# Tuning a minibinder against a cytidylate kinase-like protein

The target is a cytidylate kinase-like family protein from an Oscillospiraceae bacterium.

Target sequence: MKAIITLGRQLGSNGKLIGKALAEKLDIPFYDKALIARTAKESGLSEHLFDGIEEKPTHSLLYSLVMGVQSTKGLYYQYNDMLNGDNIFKIQADVIKNIASEGSCVIVGRCADYILRDHPHLVRLFLCADEEHRIQTLIERDTMTEKVAIAAVAKADKRRANYYNFYTNKTWGDVKNYDLCLNTGNLSQEESVQILADYIAKREAYFKD

Starting design: GLSPEEQAYKDSLDLLELQMQLILDLAERAARVGPDSPKGKELISEISLVYTLATKEAKKFDLTIDDVYKFWKAMNDD

Predicted complex (target, then binder):
Amino acid sequence: MKAIITLGRQLGSNGKLIGKALAEKLDIPFYDKALIARTAKESGLSEHLFDGIEEKPTHSLLYSLVMGVQSTKGLYYQYNDMLNGDNIFKIQADVIKNIASEGSCVIVGRCADYILRDHPHLVRLFLCADEEHRIQTLIERDTMTEKVAIAAVAKADKRRANYYNFYTNKTWGDVKNYDLCLNTGNLSQEESVQILADYIAKREAYFKD
Amino acid sequence: GLSPEEQAYKDSLDLLELQMQLILDLAERAARVGPDSPKGKELISEISLVYTLATKEAKKFDLTIDDVYKFWKAMNDD
Repeated sequence: MKAIITLGRQLGSNGKLIGKALAEKLDIPFYDKALIARTAKESGLSEHLFDGIEEKPTHSLLYSLVMGVQSTKGLYYQYNDMLNGDNIFKIQADVIKNIASEGSCVIVGRCADYILRDHPHLVRLFLCADEEHRIQTLIERDTMTEKVAIAAVAKADKRRANYYNFYTNKTWGDVKNYDLCLNTGNLSQEESVQILADYIAKREAYFKD
Repeated sequence: GLSPEEQAYKDSLDLLELQMQLILDLAERAARVGPDSPKGKELISEISLVYTLATKEAKKFDLTIDDVYKFWKAMNDD
């Protein structure tokens, strides 16, 4: 198996769960945001950078919260800027390229579709669902209130779009960025996984050495 | 657009997400250095402080810390 599968998704489309089940069905590794970040940290690719960032922002942020000296919005932006700096993106991009060089896999998010755009066996997937289905999924699966679920969906889509658009100069979720876009809202998880696996099998038949 | 009440709710969710992220980061570091170590005990004390602040903030909107964790997890893991 040669496919390098990248998976973009809307919050509440079950995209991560479907991606994980797809990786299991294909017997290939699965990499999400958290695992990519841990791999970057454990590889030592900028050990001093990560240590310095974590230590200083946490102490300053805690002091500001206790003393009430900064606005909530200001604290949020300061903390996020340090965690999502250009150096961290480059380190994660190098991890993603290394993962793809080792064999077939499923990689969720982190602009992996753009980072790996020149890979000859790249398969770019995007999973979506109608807003109402995504909200209902968060209510039922995650036991959220409707008000919190509505806020989560809107906030996550905006955050993912901002991150993707900034680093790629493309538009997150634009159909032209992907090889297959699947609306999962009216399908079971097993049905979605089967459709994706069948598509990948078709793509595998056309890969050249 | 947003009413003052809707804006306050949105701002509170932003603060709660930040507080949850801070708790989780402190917990990861406490585990890394050993929770029984002098540094680990200091980090656990800081977690308790942020947890108290988050609980008070969440209560303004009838949210529990568990609700805040579910929100954070959806935003960051899903």

The starting design is a 78-residue, three-helix minibinder. Its first helix rests Leu18 against the target's Tyr76 and Tyr79, and pairs Asp14 and Glu17 with the target's Lys155 and Arg159. Its third helix lays Phe71 and Met75 along the target helix bearing Ala152, while the terminal Asp78 reaches the target's Arg9, Arg141 and Arg160.

Every structure and binding outcome here is computed, not measured. Each design is built on the current lead, initially the starting design, and compared with it.

1. The L53N+A74P variant is predicted to lose a great deal of strength against the current lead. No reliable pose emerges. The binder's Leu53 had no consistent target contact, and Ala74 only grazed the target's Leu11 and Met144. Proline may disrupt the third helix, but the effects of the two changes cannot be separated.

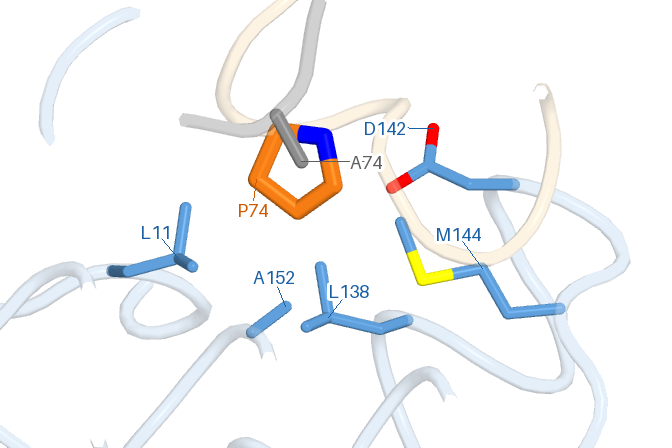
A74P laid onto the earlier pose near the target's Leu11 and Met144, with the old side chain gray, the new one orange and target residues blue. The close-ups each come from a single predicted structure, whose polar contacts are dashed; the text follows the consensus of the predictions, so the two can differ.

2. E17Q+F71I likely makes a poorer binder than the lead. Neutral Gln17 gives up the salt bridge to the target's Arg159. The smaller Ile71 still meets the target's Val148 and Ala152 but no longer reaches Lys155. Either loss could matter.

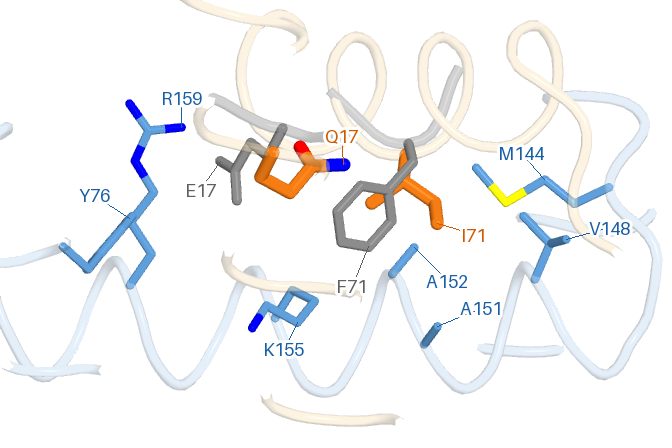
F71I and E17Q with the target's Val148, Ala152, Lys155 and Arg159.

3. Relative to the lead, K70M+A74K makes the predicted interaction much weaker. The binder's Lys70 had rested on the target's Thr143, but this variant has no dependable pose. A long, charged lysine may fit badly in Ala74's place near the target's Leu11 and Met144, though K70M could share the blame.

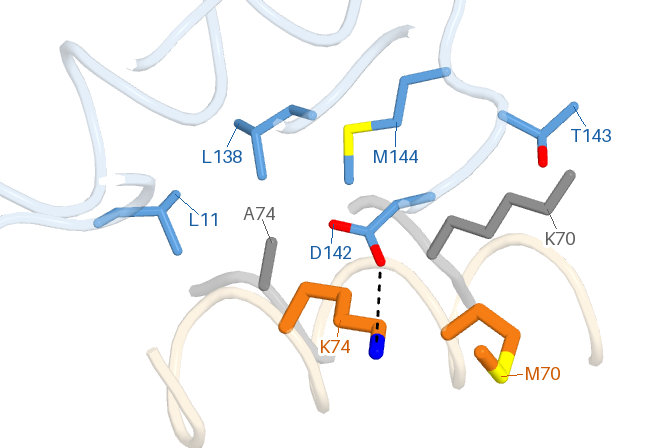
A74K and K70M near the target's Leu11, Thr143 and Met144.

4. With D77F, the design is expected to bind about as tightly as the lead. The hydrogen bond to the target's Lys16 comes from the binder's backbone, which probably explains why it survives such a different side chain. The change is not kept.

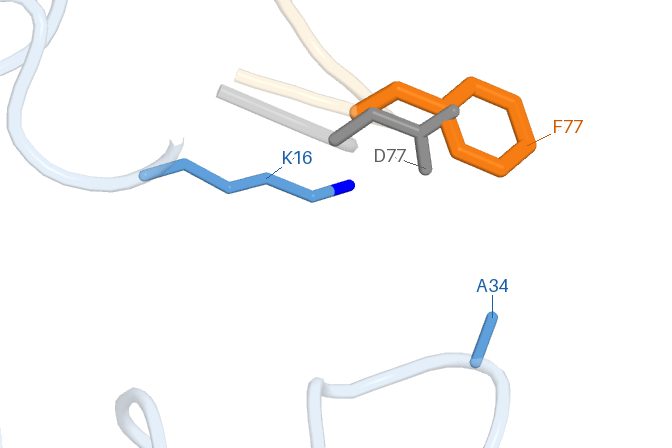
D77F beside the target's Lys16 and Ala34.

5. The modelled interaction of L63A+N76H falls far below the lead's, and its pose is uncertain. The binder's Leu63 only brushed the target's Val148, as Asn76 did the target's Lys33 and Arg159. Such light contacts do not explain the drop.

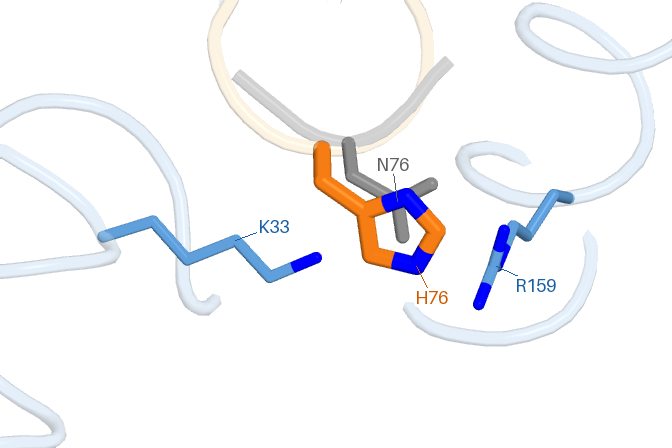
N76H near the target's Lys33 and Arg159.

6. A74S likely gives a poorer binder than the lead. Ser74 sits against the target's Leu11, which alanine only grazed, but brings a hydroxyl to a nonpolar neighbor. Together with the proline and lysine variants, this suggests a preference for a small, nonpolar, helix-friendly residue.

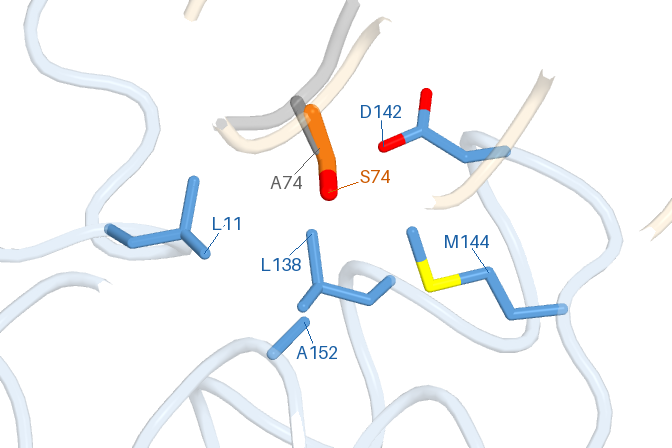
A74S near the target's Leu11 and Met144.

7. S12A makes the predicted interaction stronger, and this design becomes the current lead. Neither residue at this first-helix position holds a target contact, although the binder's Met75 now reaches the target's Arg159. Alanine favors helices more than serine does, so the benefit may come from a steadier helix.

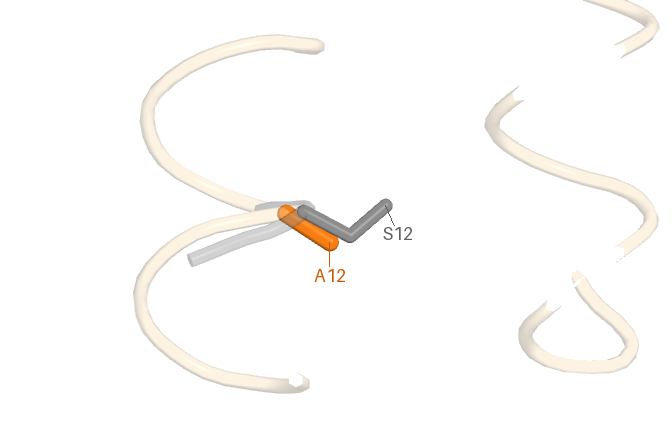
S12A, with no target residue close enough to draw.

8. With L63V, the binder is computed to hold on about as tightly as the lead. This loop position loses its faint touch on the target's Val148. Elsewhere, contacts are traded: the binder's Asp25 gains a hydrogen bond to the target's Tyr79, while Gln19 and Leu22 leave the target's Val66. Leucine stays.

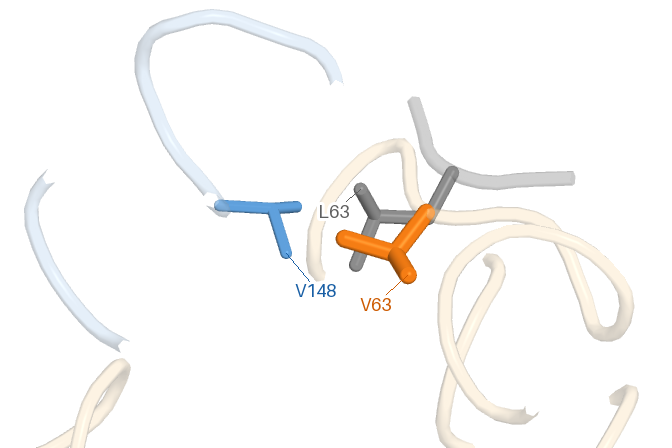
L63V beside the target's Val148.

9. E17Q alone sharply weakens the predicted interaction, leaving no trustworthy pose. Glutamine is close to glutamate in size but lacks its charge, so the salt bridge to the target's Arg159 appears important. The loss was milder alongside F71I on the earlier lead, for reasons that are unclear.

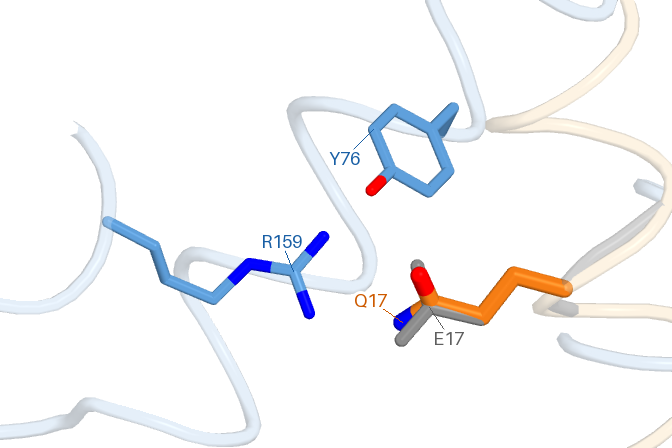
E17Q laid onto the earlier pose, with the target's Tyr76 and Arg159.

10. L18M likely yields a poorer binder than the lead. The binder's Leu18 nestled among the target's Leu62, Leu65, Tyr76 and Tyr79. Met18 keeps none of these contacts, the pose shifts, and the binder's Leu49 leaves the target's Met67. Branched leucine may fill this hydrophobic patch better than flexible methionine.

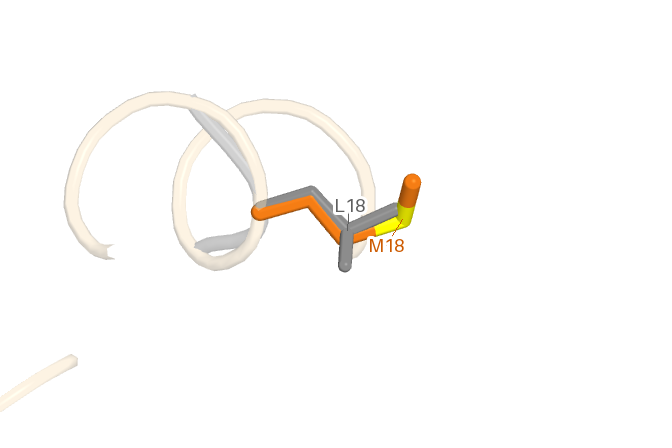
L18M with the old binder laid onto the new pose and no target residue close enough to draw.

11. E17Y+K70Q makes the modelled interaction far weaker, with no convincing pose. In the lead, Glu17 pairs with the target's Arg159, and Lys70 hydrogen-bonds to the backbone of the target's Thr143. The result fits a need for negative charge at position 17, but does not isolate it.

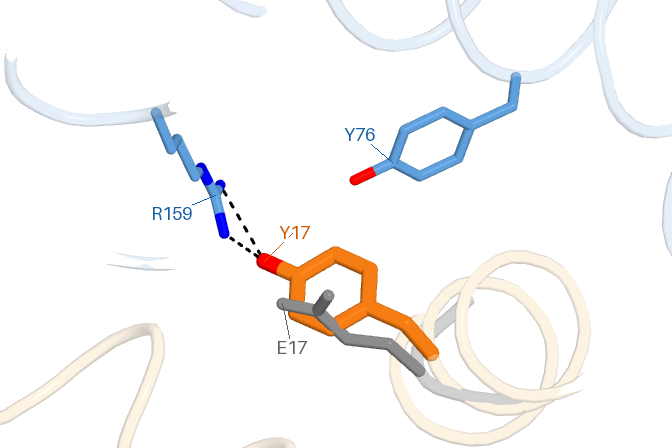
E17Y near the target's Tyr76 and Arg159.

12. With Q19K+L22A, predicted binding is far looser than the lead's, and the pose is unresolved. The binder's Gln19 lay against the target's Val66, and Leu22 covered the target's Leu62, Tyr63 and Val66. Shrinking the leucine and adding a charge beside this greasy surface could both be costly.

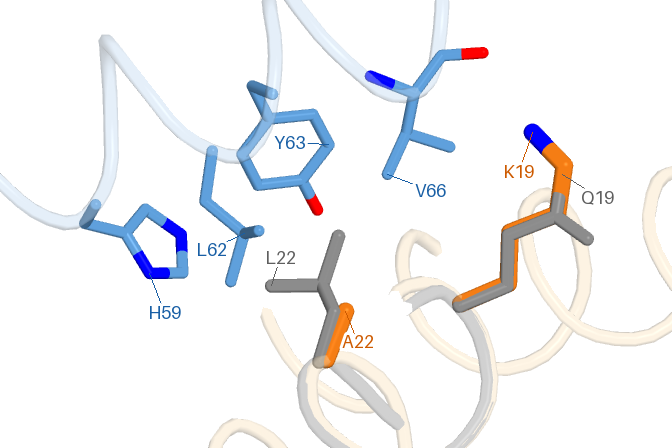
L22A and Q19K laid onto the earlier pose, near the target's Leu62, Tyr63 and Val66.

13. The K10Y variant gains predicted strength and becomes the current lead. The binder's Lys10 sat near a like charge, the target's Lys158. Tyr10 keeps the packing and backbone hydrogen bond with the target's Lys155 and adds contact with Ala151. Less repulsion and a broad ring against the target helix may both help.

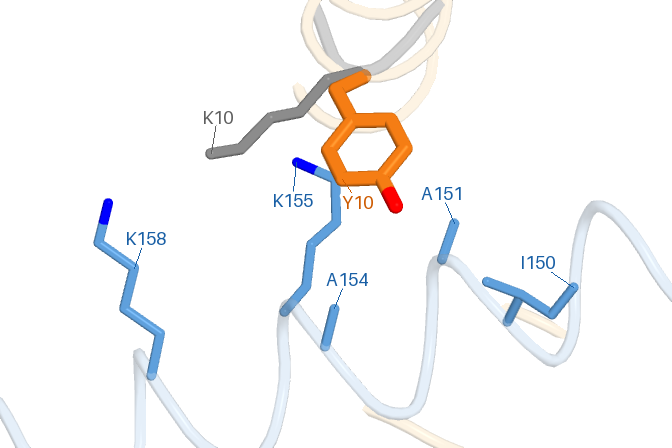
K10Y with the target's Ala151, Lys155 and Lys158.

14. M75E likely makes a much poorer binder than the lead. The binder's Met75 lay across the target's Ala152, Lys155 and Ala156, whereas Glu75 contacts only Arg159. Tyr10 also loses its hydrogen bond to the target's Lys155. Despite the positive charges nearby, this spot seems to need a nonpolar side chain.

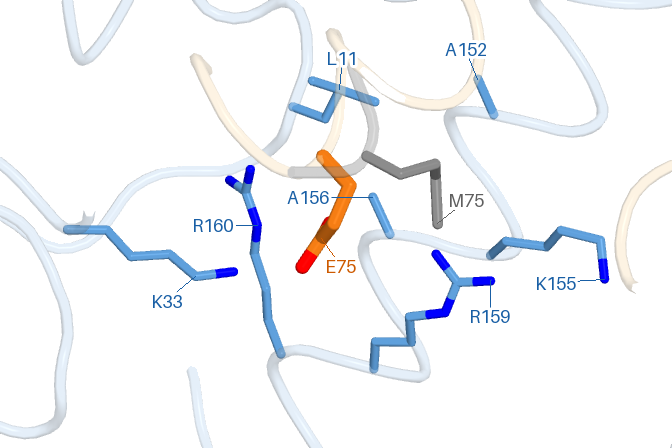
M75E among the target's Ala152, Lys155, Ala156 and Arg159.

15. D66S+D77F makes the predicted interaction much weaker. The pose shifts: Ser66 meets the target's Phe50, where Asp66 had no regular partner, and Phe77 leans on the target's Lys41 and Glu42. The binder's Leu15 and Leu18 lose contacts with the target's Thr72, Leu61 and Leu75. D77F alone was neutral on an earlier lead, so suspicion falls on D66S or the combination.

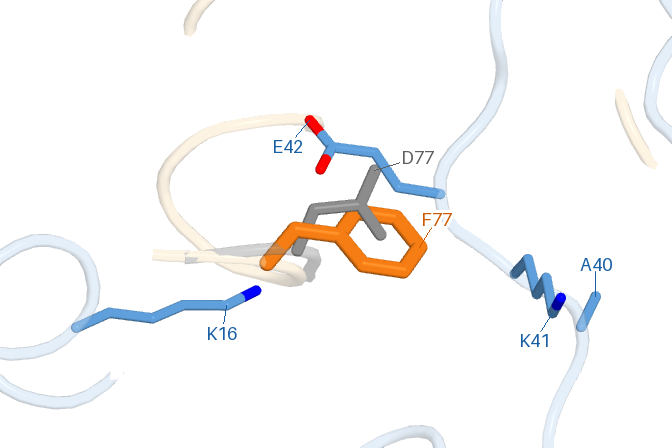
D77F with the old binder laid onto the new pose, near the target's Lys16, Lys41 and Glu42.

16. With L26K+V68A, the design is expected to bind about as tightly as the lead. The binder's position 26 skims the target's Thr58 either way, and position 68 has no lasting target contact. Both seem peripheral to the interface, and neither change is kept.

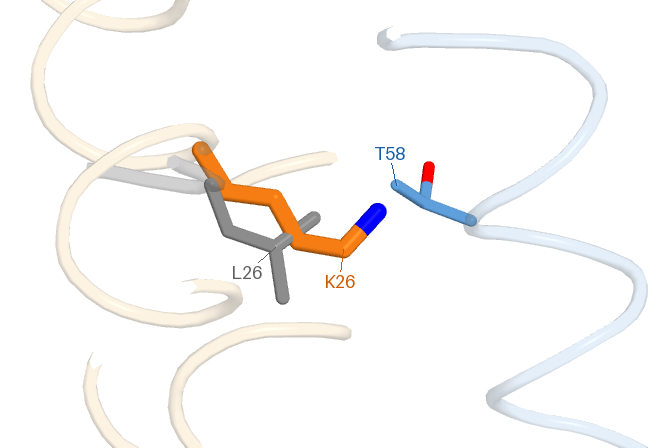
L26K beside the target's Thr58.

17. The A27M+D77F variant gains predicted strength and takes the lead. Met27, like alanine before it, has no stable target contact, and Phe77 retains the backbone hydrogen bond to the target's Lys16. Elsewhere, the binder's Tyr10 adds contact with the target's Ala154, and Met75 with Arg159. The effect may be indirect, and neither change can be credited alone.

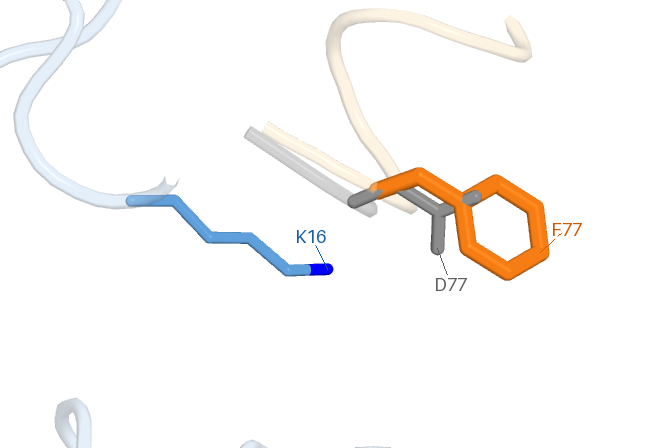
D77F beside the target's Lys16.

The best design overall carries K10Y+S12A+A27M+D77F. It is predicted to bind far better than the starting design, with a confidently modelled interface.

Final design: GLSPEEQAYYDALDLLELQMQLILDLMERAARVGPDSPKGKELISEISLVYTLATKEAKKFDLTIDDVYKFWKAMNFD

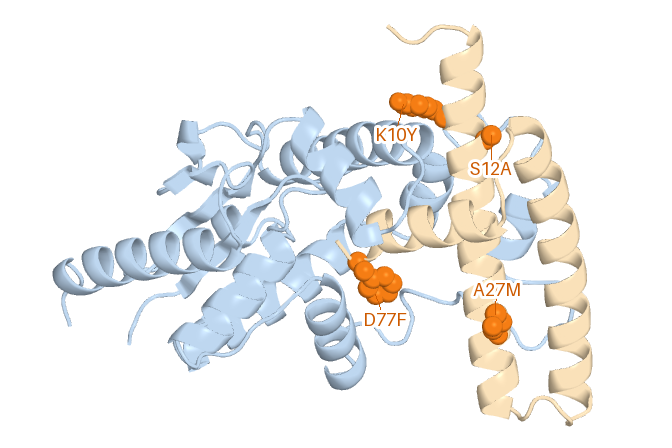
The final complex, with the target pale blue, the binder pale orange and side chains that differ from the start as orange spheres.

## What this target wants

Along the target helix running from Val148 to Arg159, the predictions favor nonpolar packing with a well-placed negative charge. That means tyrosine over lysine at binder position 10, methionine at 75 and glutamate at 17 facing the target's Arg159. The binder's Phe71 and Asp14 also engage this helix, and Asp78 anchors the tail at the target's Arg141, though none of these was changed alone.

On the target's hydrophobic patch around Leu62, Val66 and Tyr79, the predictions favor leucine at binder position 18 and probably at 22. They also prefer alanine to serine at positions 12 and 74. Positions 26, 63 and 68 accept the substitutions in the neutral designs, and position 77 bonds through its backbone with either side chain tried.

The computed results argue against removing the charge at 17, putting an acid at 75, swapping Leu18 for methionine, or placing polar residues or proline at 74.